Shaping a Minibinder for a FAS1-like Dehydratase Domain

A valine at the end of a target helix is the landmark of this site, since the binder's second and third helices both lean against it. It belongs to a FAS1-like dehydratase domain-containing protein from Actinomycetes.

Target sequence: MTTLEEVVTRARTLIGRWEAEDCGVLTVKEFCRYAAAVGDDAYVARARAREAAGEPVEAPPLFLAAMMSWEDGPGEDALRPDGLAARESPCTQGLPVRQVHGGQSVRLGRIPVAGARITASRAVVSADRKGGRSGAFVLLGVTTRFTSEDGRELMAVDETIVVLDGETAPREAAA

Starting design, a 71-residue minibinder: MSMQEKYRRLGRMARARMEEAQRTGVLTVGVFYFLNKVLSGLRDALKEYPDDPELRENFEALQRFVKKVFQ

Every structure and verdict here is a computational prediction about the interface, and none is a laboratory measurement. Each round alters the working design, the best version so far. Substitutions are always in the binder, and target residues are labelled as such.

1. Problem: Binder Gln63, on the third helix, hydrogen-bonds to the backbone of target Ala37 and rests against that landmark, target Val38. With isoleucine in place of Gln63, would the binder lose grip? Solution: Yes, its predicted grip loosens, and no reliable bound arrangement emerges. Isoleucine's side chain cannot hydrogen-bond, which probably explains the loss. Gln63 stays.

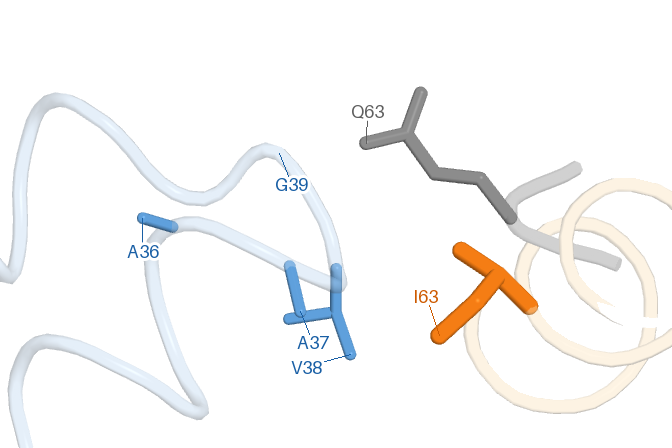
Isoleucine (orange) in place of Gln63 (gray), with target Ala37 and Val38 among the residues in blue. Only one of the repeated predictions is pictured each time, with dashes for its possible hydrogen bonds; the text counts only contacts that most of the models share.

2. Problem: Binder Phe34 lies against target Leu79, Arg43 covers target Ala36 and Ala37, and Phe59 grazes target Ala37. Is a variant with methionine in place of Phe34, lysine in place of Arg43 and valine in place of Phe59 worse at binding than the working design? Solution: Yes, it is predicted to be worse, and we drop it. Its placement is uncertain, so the contacts cannot tell us which substitution is responsible.

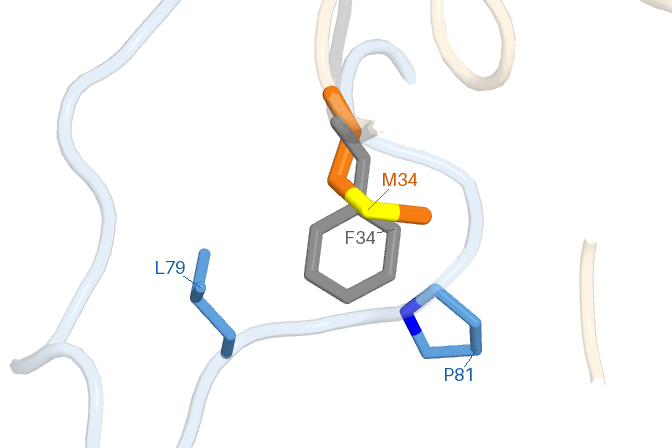
Methionine in place of Phe34, overlaid on the earlier pose near target Leu79 and Pro81.

3. Problem: We return to the glutamine beside target Ala37 and Val38. With phenylalanine in place of Gln63, how does the binder compare with the working design? Solution: It is expected to bind worse and is set aside. No convincing complex forms. The ring offers more nonpolar surface, but apparently that cannot repay the missing hydrogen bond.

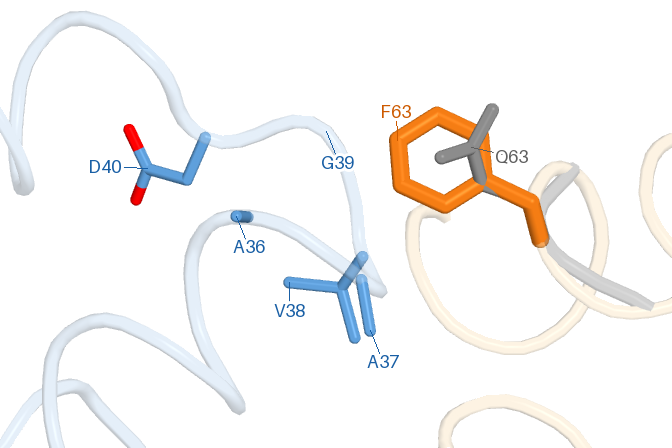
Phenylalanine in place of Gln63, overlaid on the earlier pose beside target Ala36 through Asp40.

4. Problem: With valine in place of Gln63, a shorter side chain at the same contact with target Ala37 and Val38, would the binder lose grip? Solution: Yes, its modelled grip loosens, and its position is again unresolved. Nonpolar replacements of different sizes all fall short, suggesting that glutamine's polar amide is what matters. We keep it.

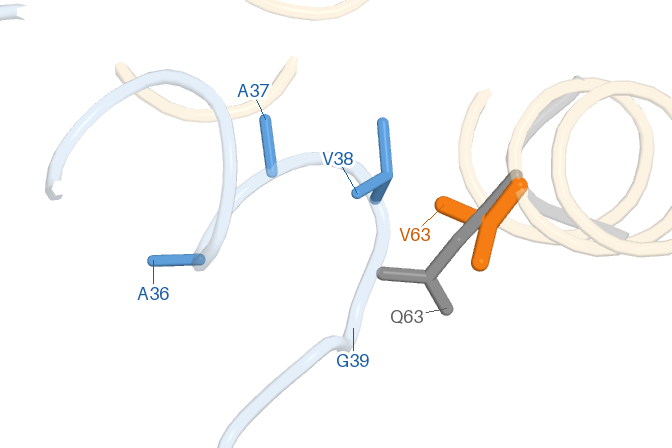
Valine in place of Gln63, overlaid on the earlier pose beside target Ala37 and Val38.

5. Problem: Binder Arg17 touches target Pro81, and Tyr33 lies along target Met67 through Trp70. Binder Val29 meets target Trp70 and Val106, with a backbone hydrogen bond to target Gln104. Is binding worse with leucine in place of both Arg17 and Val29, and aspartate in place of Tyr33? Solution: Yes, predicted binding is worse, and the starting design stands. The variant finds no dependable position. Burying aspartate's charge could be costly, though either leucine may contribute.

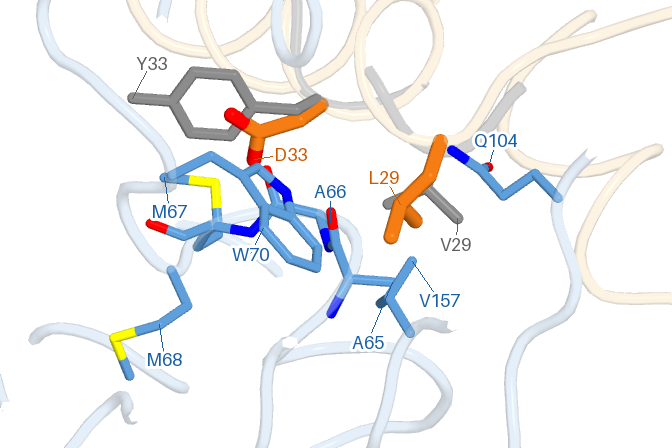
Aspartate in place of Tyr33 and leucine in place of Val29, overlaid on the earlier pose near target Met68, Trp70 and Gln104.

6. Problem: Binder Phe70, near the end of the third helix, presses on target Val38, Pro61 and Leu62. With isoleucine in place of Phe70, how does the binder compare? Solution: It is predicted to bind far better and becomes the working design. Ile70 still meets target Val38 and Leu62, while binder Thr28 gains contact with target His101. A smaller aliphatic side chain probably fits this nonpolar patch better than a rigid ring, letting the binder settle differently.

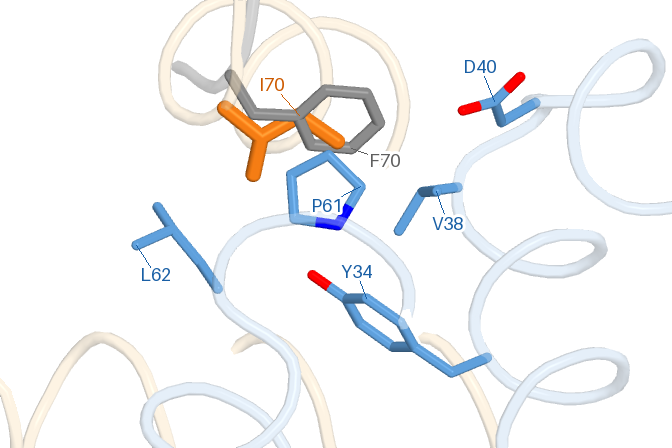
Isoleucine in place of Phe70, beside target Val38, Pro61 and Leu62.

7. Problem: Binder Arg17, on the first helix, now only brushes target Glu76. With isoleucine in place of Arg17, would the binder lose grip? Solution: Yes, its computed grip loosens sharply, so arginine stays. The variant cannot be placed with confidence. So faint a contact does not explain the loss, although longer-range attraction between arginine and glutamate may matter.

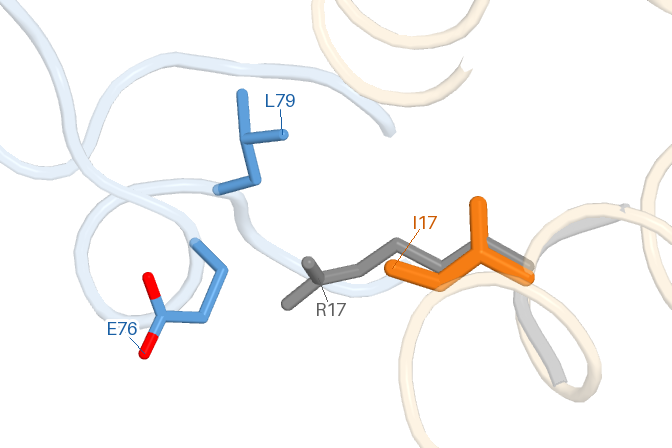
Isoleucine in place of Arg17, overlaid on the earlier pose near target Glu76 and Leu79.

8. Problem: Binder Leu10 rests on target Glu76, and Asn36, midway along the second helix, sits against target Tyr34 and Ala66. Is binding worse with glutamate in place of both Leu10 and Asn36? Solution: Yes, it is predicted to be far worse, and neither is kept. No clear binding mode remains. One carboxylate would face a like charge and the other a largely nonpolar surface, so either could be the cause.

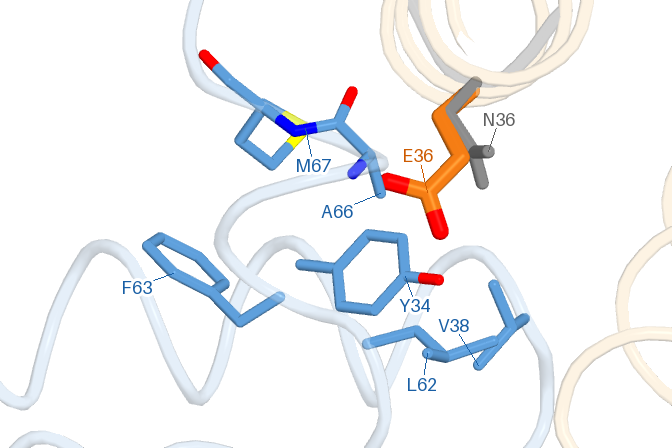
Glutamate in place of Asn36, overlaid on the earlier pose near target Tyr34 and Ala66.

9. Problem: Binder Val29 touches target Gln104 and Val157, with a backbone hydrogen bond to the former, while Ser40 skims target Ala37 and Met67. With threonine in place of Val29 and asparagine in place of Ser40, how does the binder compare? Solution: Its predicted binding is comparable, so the working design is unchanged. Thr29 preserves valine's contacts and adds a hydrogen bond to target Gln104, while Asn40 remains peripheral. Binder Arg17, Tyr33 and Arg43 also gain hydrogen bonds to the target's backbone. Such bonds may merely replace those made with water.

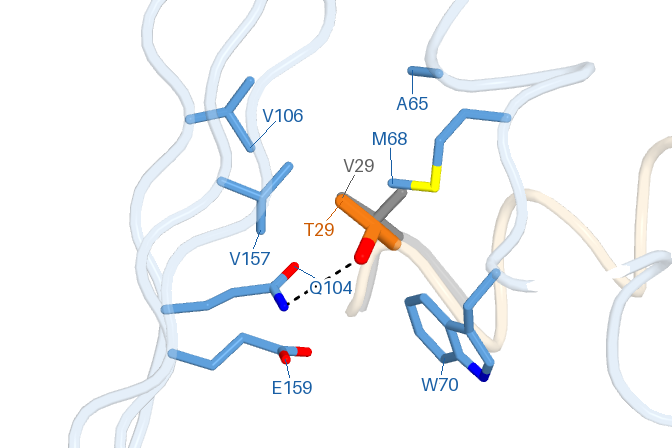
Threonine in place of Val29, beside target Gln104, Val106 and Val157.

10. Problem: Binder Thr28, in the loop before the second helix, leans on target His101, and Phe59 hardly reaches target Ala37. With glutamine in place of Thr28 and leucine in place of Phe59, would the binder lose grip? Solution: Yes, its predicted grip loosens greatly, and we discard both. Gln28 trades the histidine contact for a hydrogen bond to the backbone of target Gln104, and Leu59 makes no lasting contact. Binder Lys6 gains a salt bridge to target Asp77, and binder Tyr7 engages target Glu76. The binder may have shifted unfavorably or lost internal support from Phe59.

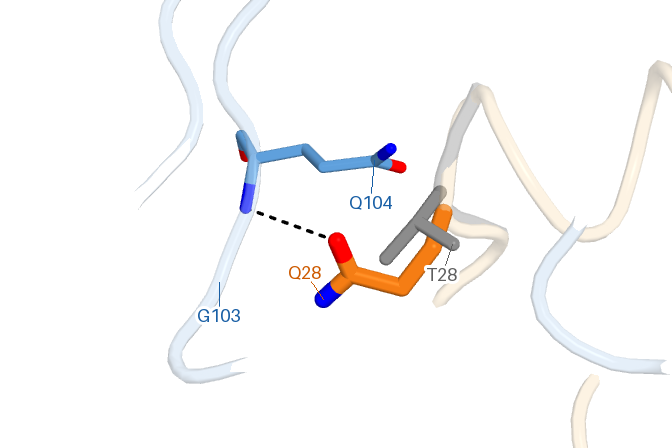
Glutamine in place of Thr28 near target Gly103 and Gln104, with the old binder overlaid on the new pose.

11. Problem: Binder Leu10 and Phe34 both touch target Glu76, Phe34 also meets target Leu79, and Phe59 grazes target Ala37. Is binding worse with histidine in place of both Leu10 and Phe34, and tryptophan in place of Phe59? Solution: Yes, computed binding is far worse, and none is retained. The complex is poorly defined. Polar histidines may spoil nonpolar packing, or tryptophan may crowd the helices.

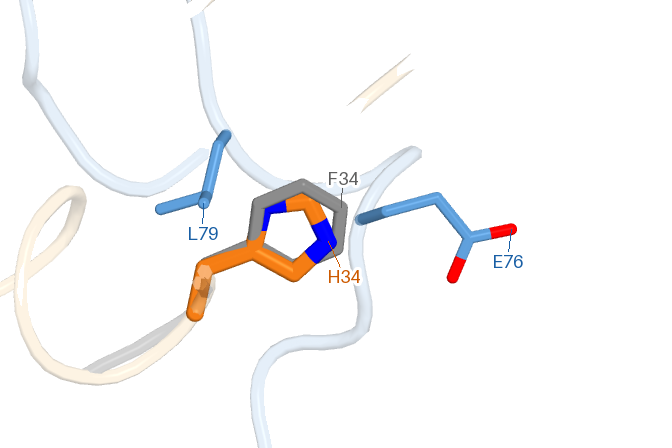
Histidine in place of Phe34, overlaid on the earlier pose near target Glu76 and Leu79.

12. Problem: Binder Phe32 nestles among target Leu62, Ala65 and Ala66, Ser40 skims target Ala37 and Met67, and Arg43 covers target Ala36 and Ala37. With isoleucine in place of Phe32, alanine in place of Ser40 and histidine in place of Arg43, how does the binder compare? Solution: It is expected to bind far worse and is dropped. Its docking is uncertain. The small target alanines plausibly leave room that a ring fills better than isoleucine, but that substitution is not tested alone.

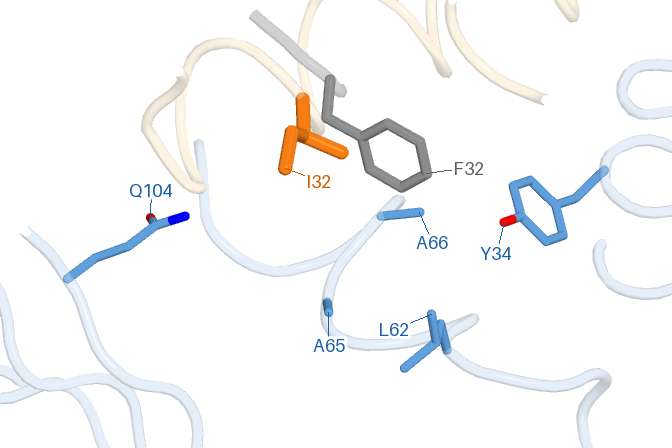
Isoleucine in place of Phe32, beside target Leu62, Ala65 and Ala66.

13. Problem: Binder Leu39 contacts target Ala37 and Val38, Asp44 forms a salt bridge with target Arg33, and Lys67 hydrogen-bonds to the backbone of target Gly39. With phenylalanine in place of Leu39, tyrosine in place of Asp44 and isoleucine in place of Lys67, would the binder lose grip? Solution: Yes, its modelled grip is far looser, and the working design stands. No trustworthy arrangement appears. Added bulk, the broken salt bridge and the missing hydrogen bond are all plausible causes.

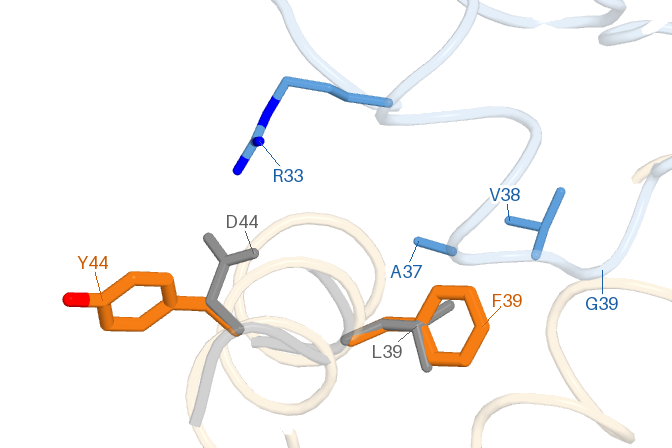
Phenylalanine in place of Leu39 and tyrosine in place of Asp44, overlaid on the earlier pose near target Arg33, Ala37 and Val38.

14. Problem: Binder Ile70 sits against target Val38 and Leu62. Is binding worse with leucine in place of Ile70? Solution: No, the two are predicted to be comparable, and isoleucine stays. Leucine touches the same residues, suggesting that size and aliphatic character count for more here than where the side chain branches.

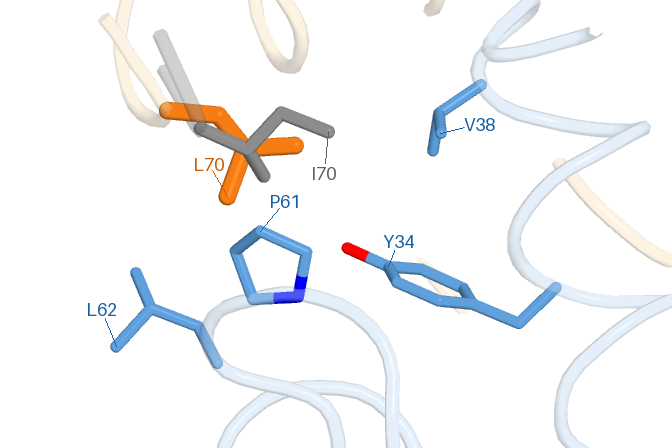
Leucine in place of Ile70, beside target Val38 and Leu62.

15. Problem: Binder Val26, in the loop, has no consistent target partner, while Tyr33 lies along target Met67, Met68 and Ser69. With glutamate in place of Val26 and alanine in place of Tyr33, how does the binder compare? Solution: It is predicted to bind better, and both substitutions enter the working design. Glu26 lightly touches target His101, Ala33 skims target Ala65, Ala66 and Met68, and binder Ile70 moves from target Leu62 to target Pro61. Removing the ring may let the helix sit closer, though glutamate could equally deserve the credit.

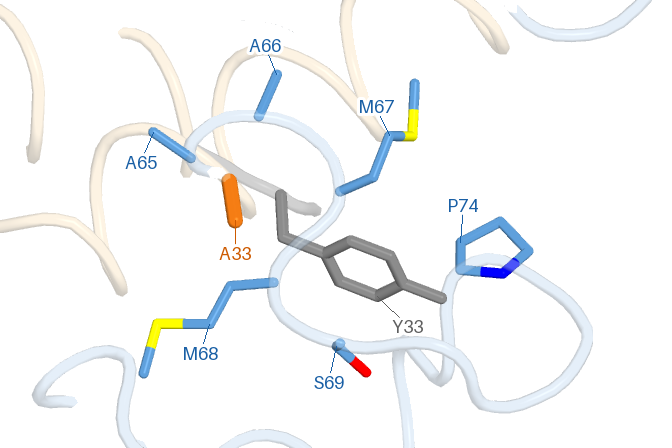
Alanine in place of Tyr33, beside target Ala65 through Ser69.

16. Problem: Binder Asn36 meets target Tyr34 and Ala66, Ser40 brushes target Arg33 and Ala37, and Lys67 now rests on target Val38. With methionine in place of Asn36, isoleucine in place of Ser40 and arginine in place of Lys67, would the binder lose grip? Solution: No, its predicted grip tightens, and all three carry forward. Met36 keeps asparagine's partners and adds target Val38, Ile40 settles against target Ala37 and Trp70, and Arg67 hydrogen-bonds to the backbone of target Val38 and Gly39. Binder Ala33 now presses on target Ala66, and binder Ile70 on target Tyr34. Fuller nonpolar packing and arginine's bonds at the helix end may both help, in unknown shares.

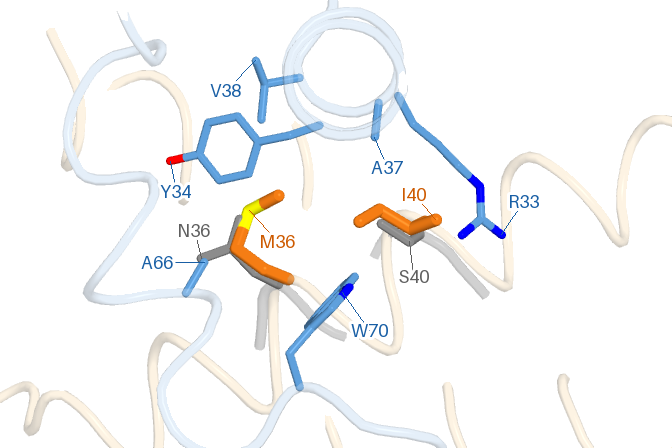
Methionine in place of Asn36 and isoleucine in place of Ser40, beside target Tyr34, Ala37, Val38 and Trp70.

17. Problem: Binder Gly30 has no regular partner, Lys37 skirts the target loop around Ser69 to Gly73, and Arg43 covers target Ala36 and Ala37. Is binding worse with alanine in place of Gly30, arginine in place of Lys37 and glycine in place of Arg43? Solution: No, computed binding is comparable, and we keep the working design. Ala30 grazes target Gly83, and Arg37 hydrogen-bonds to the backbone of target Gly73 and Pro74. However, Gly43 loses arginine's contacts, and binder Ile40 leaves target Trp70. Gains and losses may cancel.

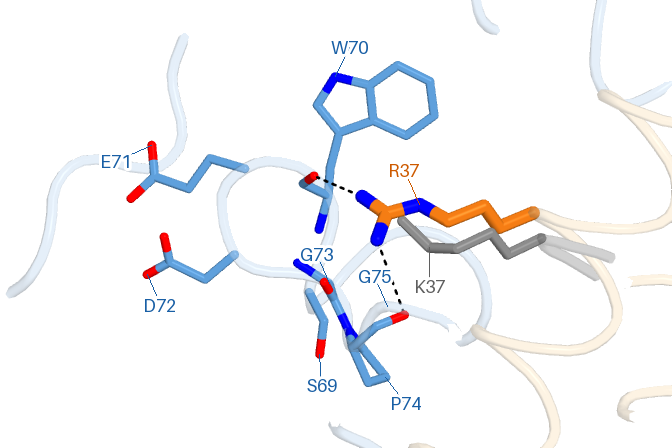
Arginine in place of Lys37, beside target Ser69 through Gly75.

18. Problem: Binder Val69 just reaches target Leu62, while Ile70 contacts target Tyr34, Val38 and Pro61. With phenylalanine in place of Val69 and leucine in place of Ile70, how does the binder compare? Solution: It is expected to bind comparably, and neither is adopted. Phe69 stays marginal, Leu70 shifts to target Leu62, and binder Ile40 loses target Trp70. Again, this patch seems to accept either aliphatic side chain.

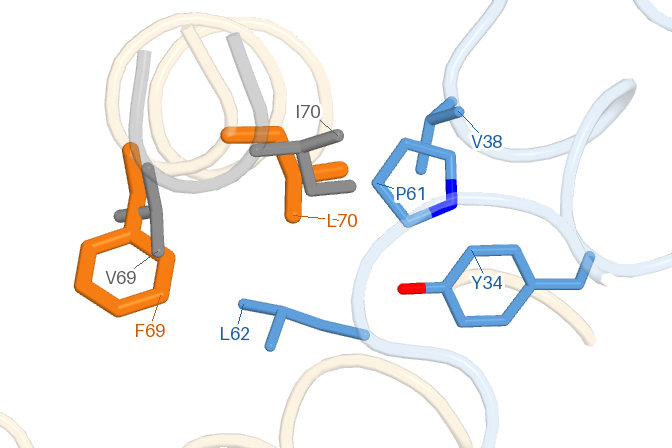
Leucine in place of Ile70 and phenylalanine in place of Val69, beside target Tyr34, Val38, Pro61 and Leu62.

The best design overall comes from round 16 and is predicted to bind far better than the start, with a confidently modelled interface. Its substitutions are Glu26, Ala33, Met36, Ile40, Arg67 and Ile70.

Final sequence: MSMQEKYRRLGRMARARMEEAQRTGELTVGVFAFLMKVLIGLRDALKEYPDDPELRENFEALQRFVRKVIQ

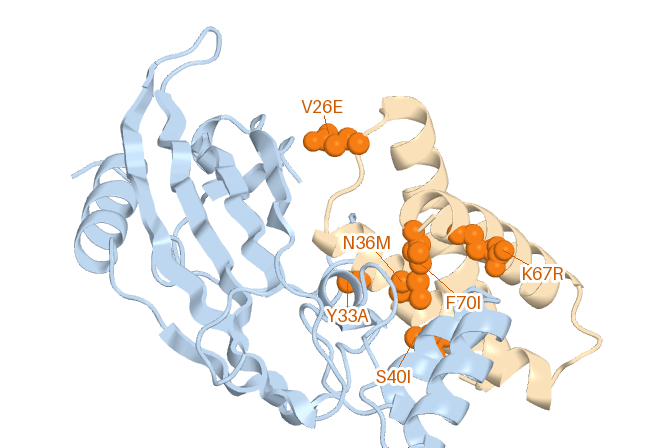
The final complex, with the target pale blue, the binder pale orange and side chains that differ from the start as orange spheres.

What, then, does this target want? The predictions favor nonpolar packing around target Tyr34, Ala37 and Val38, supplied by binder Met36, Leu39, Ile40 and either isoleucine or leucine at position 70. They also favor hydrogen-bond donors, binder Gln63 and Arg67, facing the backbone at the end of that target helix. Binder Phe32 and a small Ala33 cover the area around target Ala66, while Thr28 and Val29 meet the target's strands. At the edges, binder Phe34 touches target Leu79 and binder Asp44 pairs with target Arg33.

The clearest things to avoid, each tested alone, are phenylalanine at binder position 70, nonpolar residues at 63 and isoleucine at 17. Grouped substitutions argue more tentatively against acidic residues at 10, 33 and 36, and against giving up the phenylalanines at 32 and 34. Throughout, the predictions seem to favor a close fit over simply adding hydrogen bonds.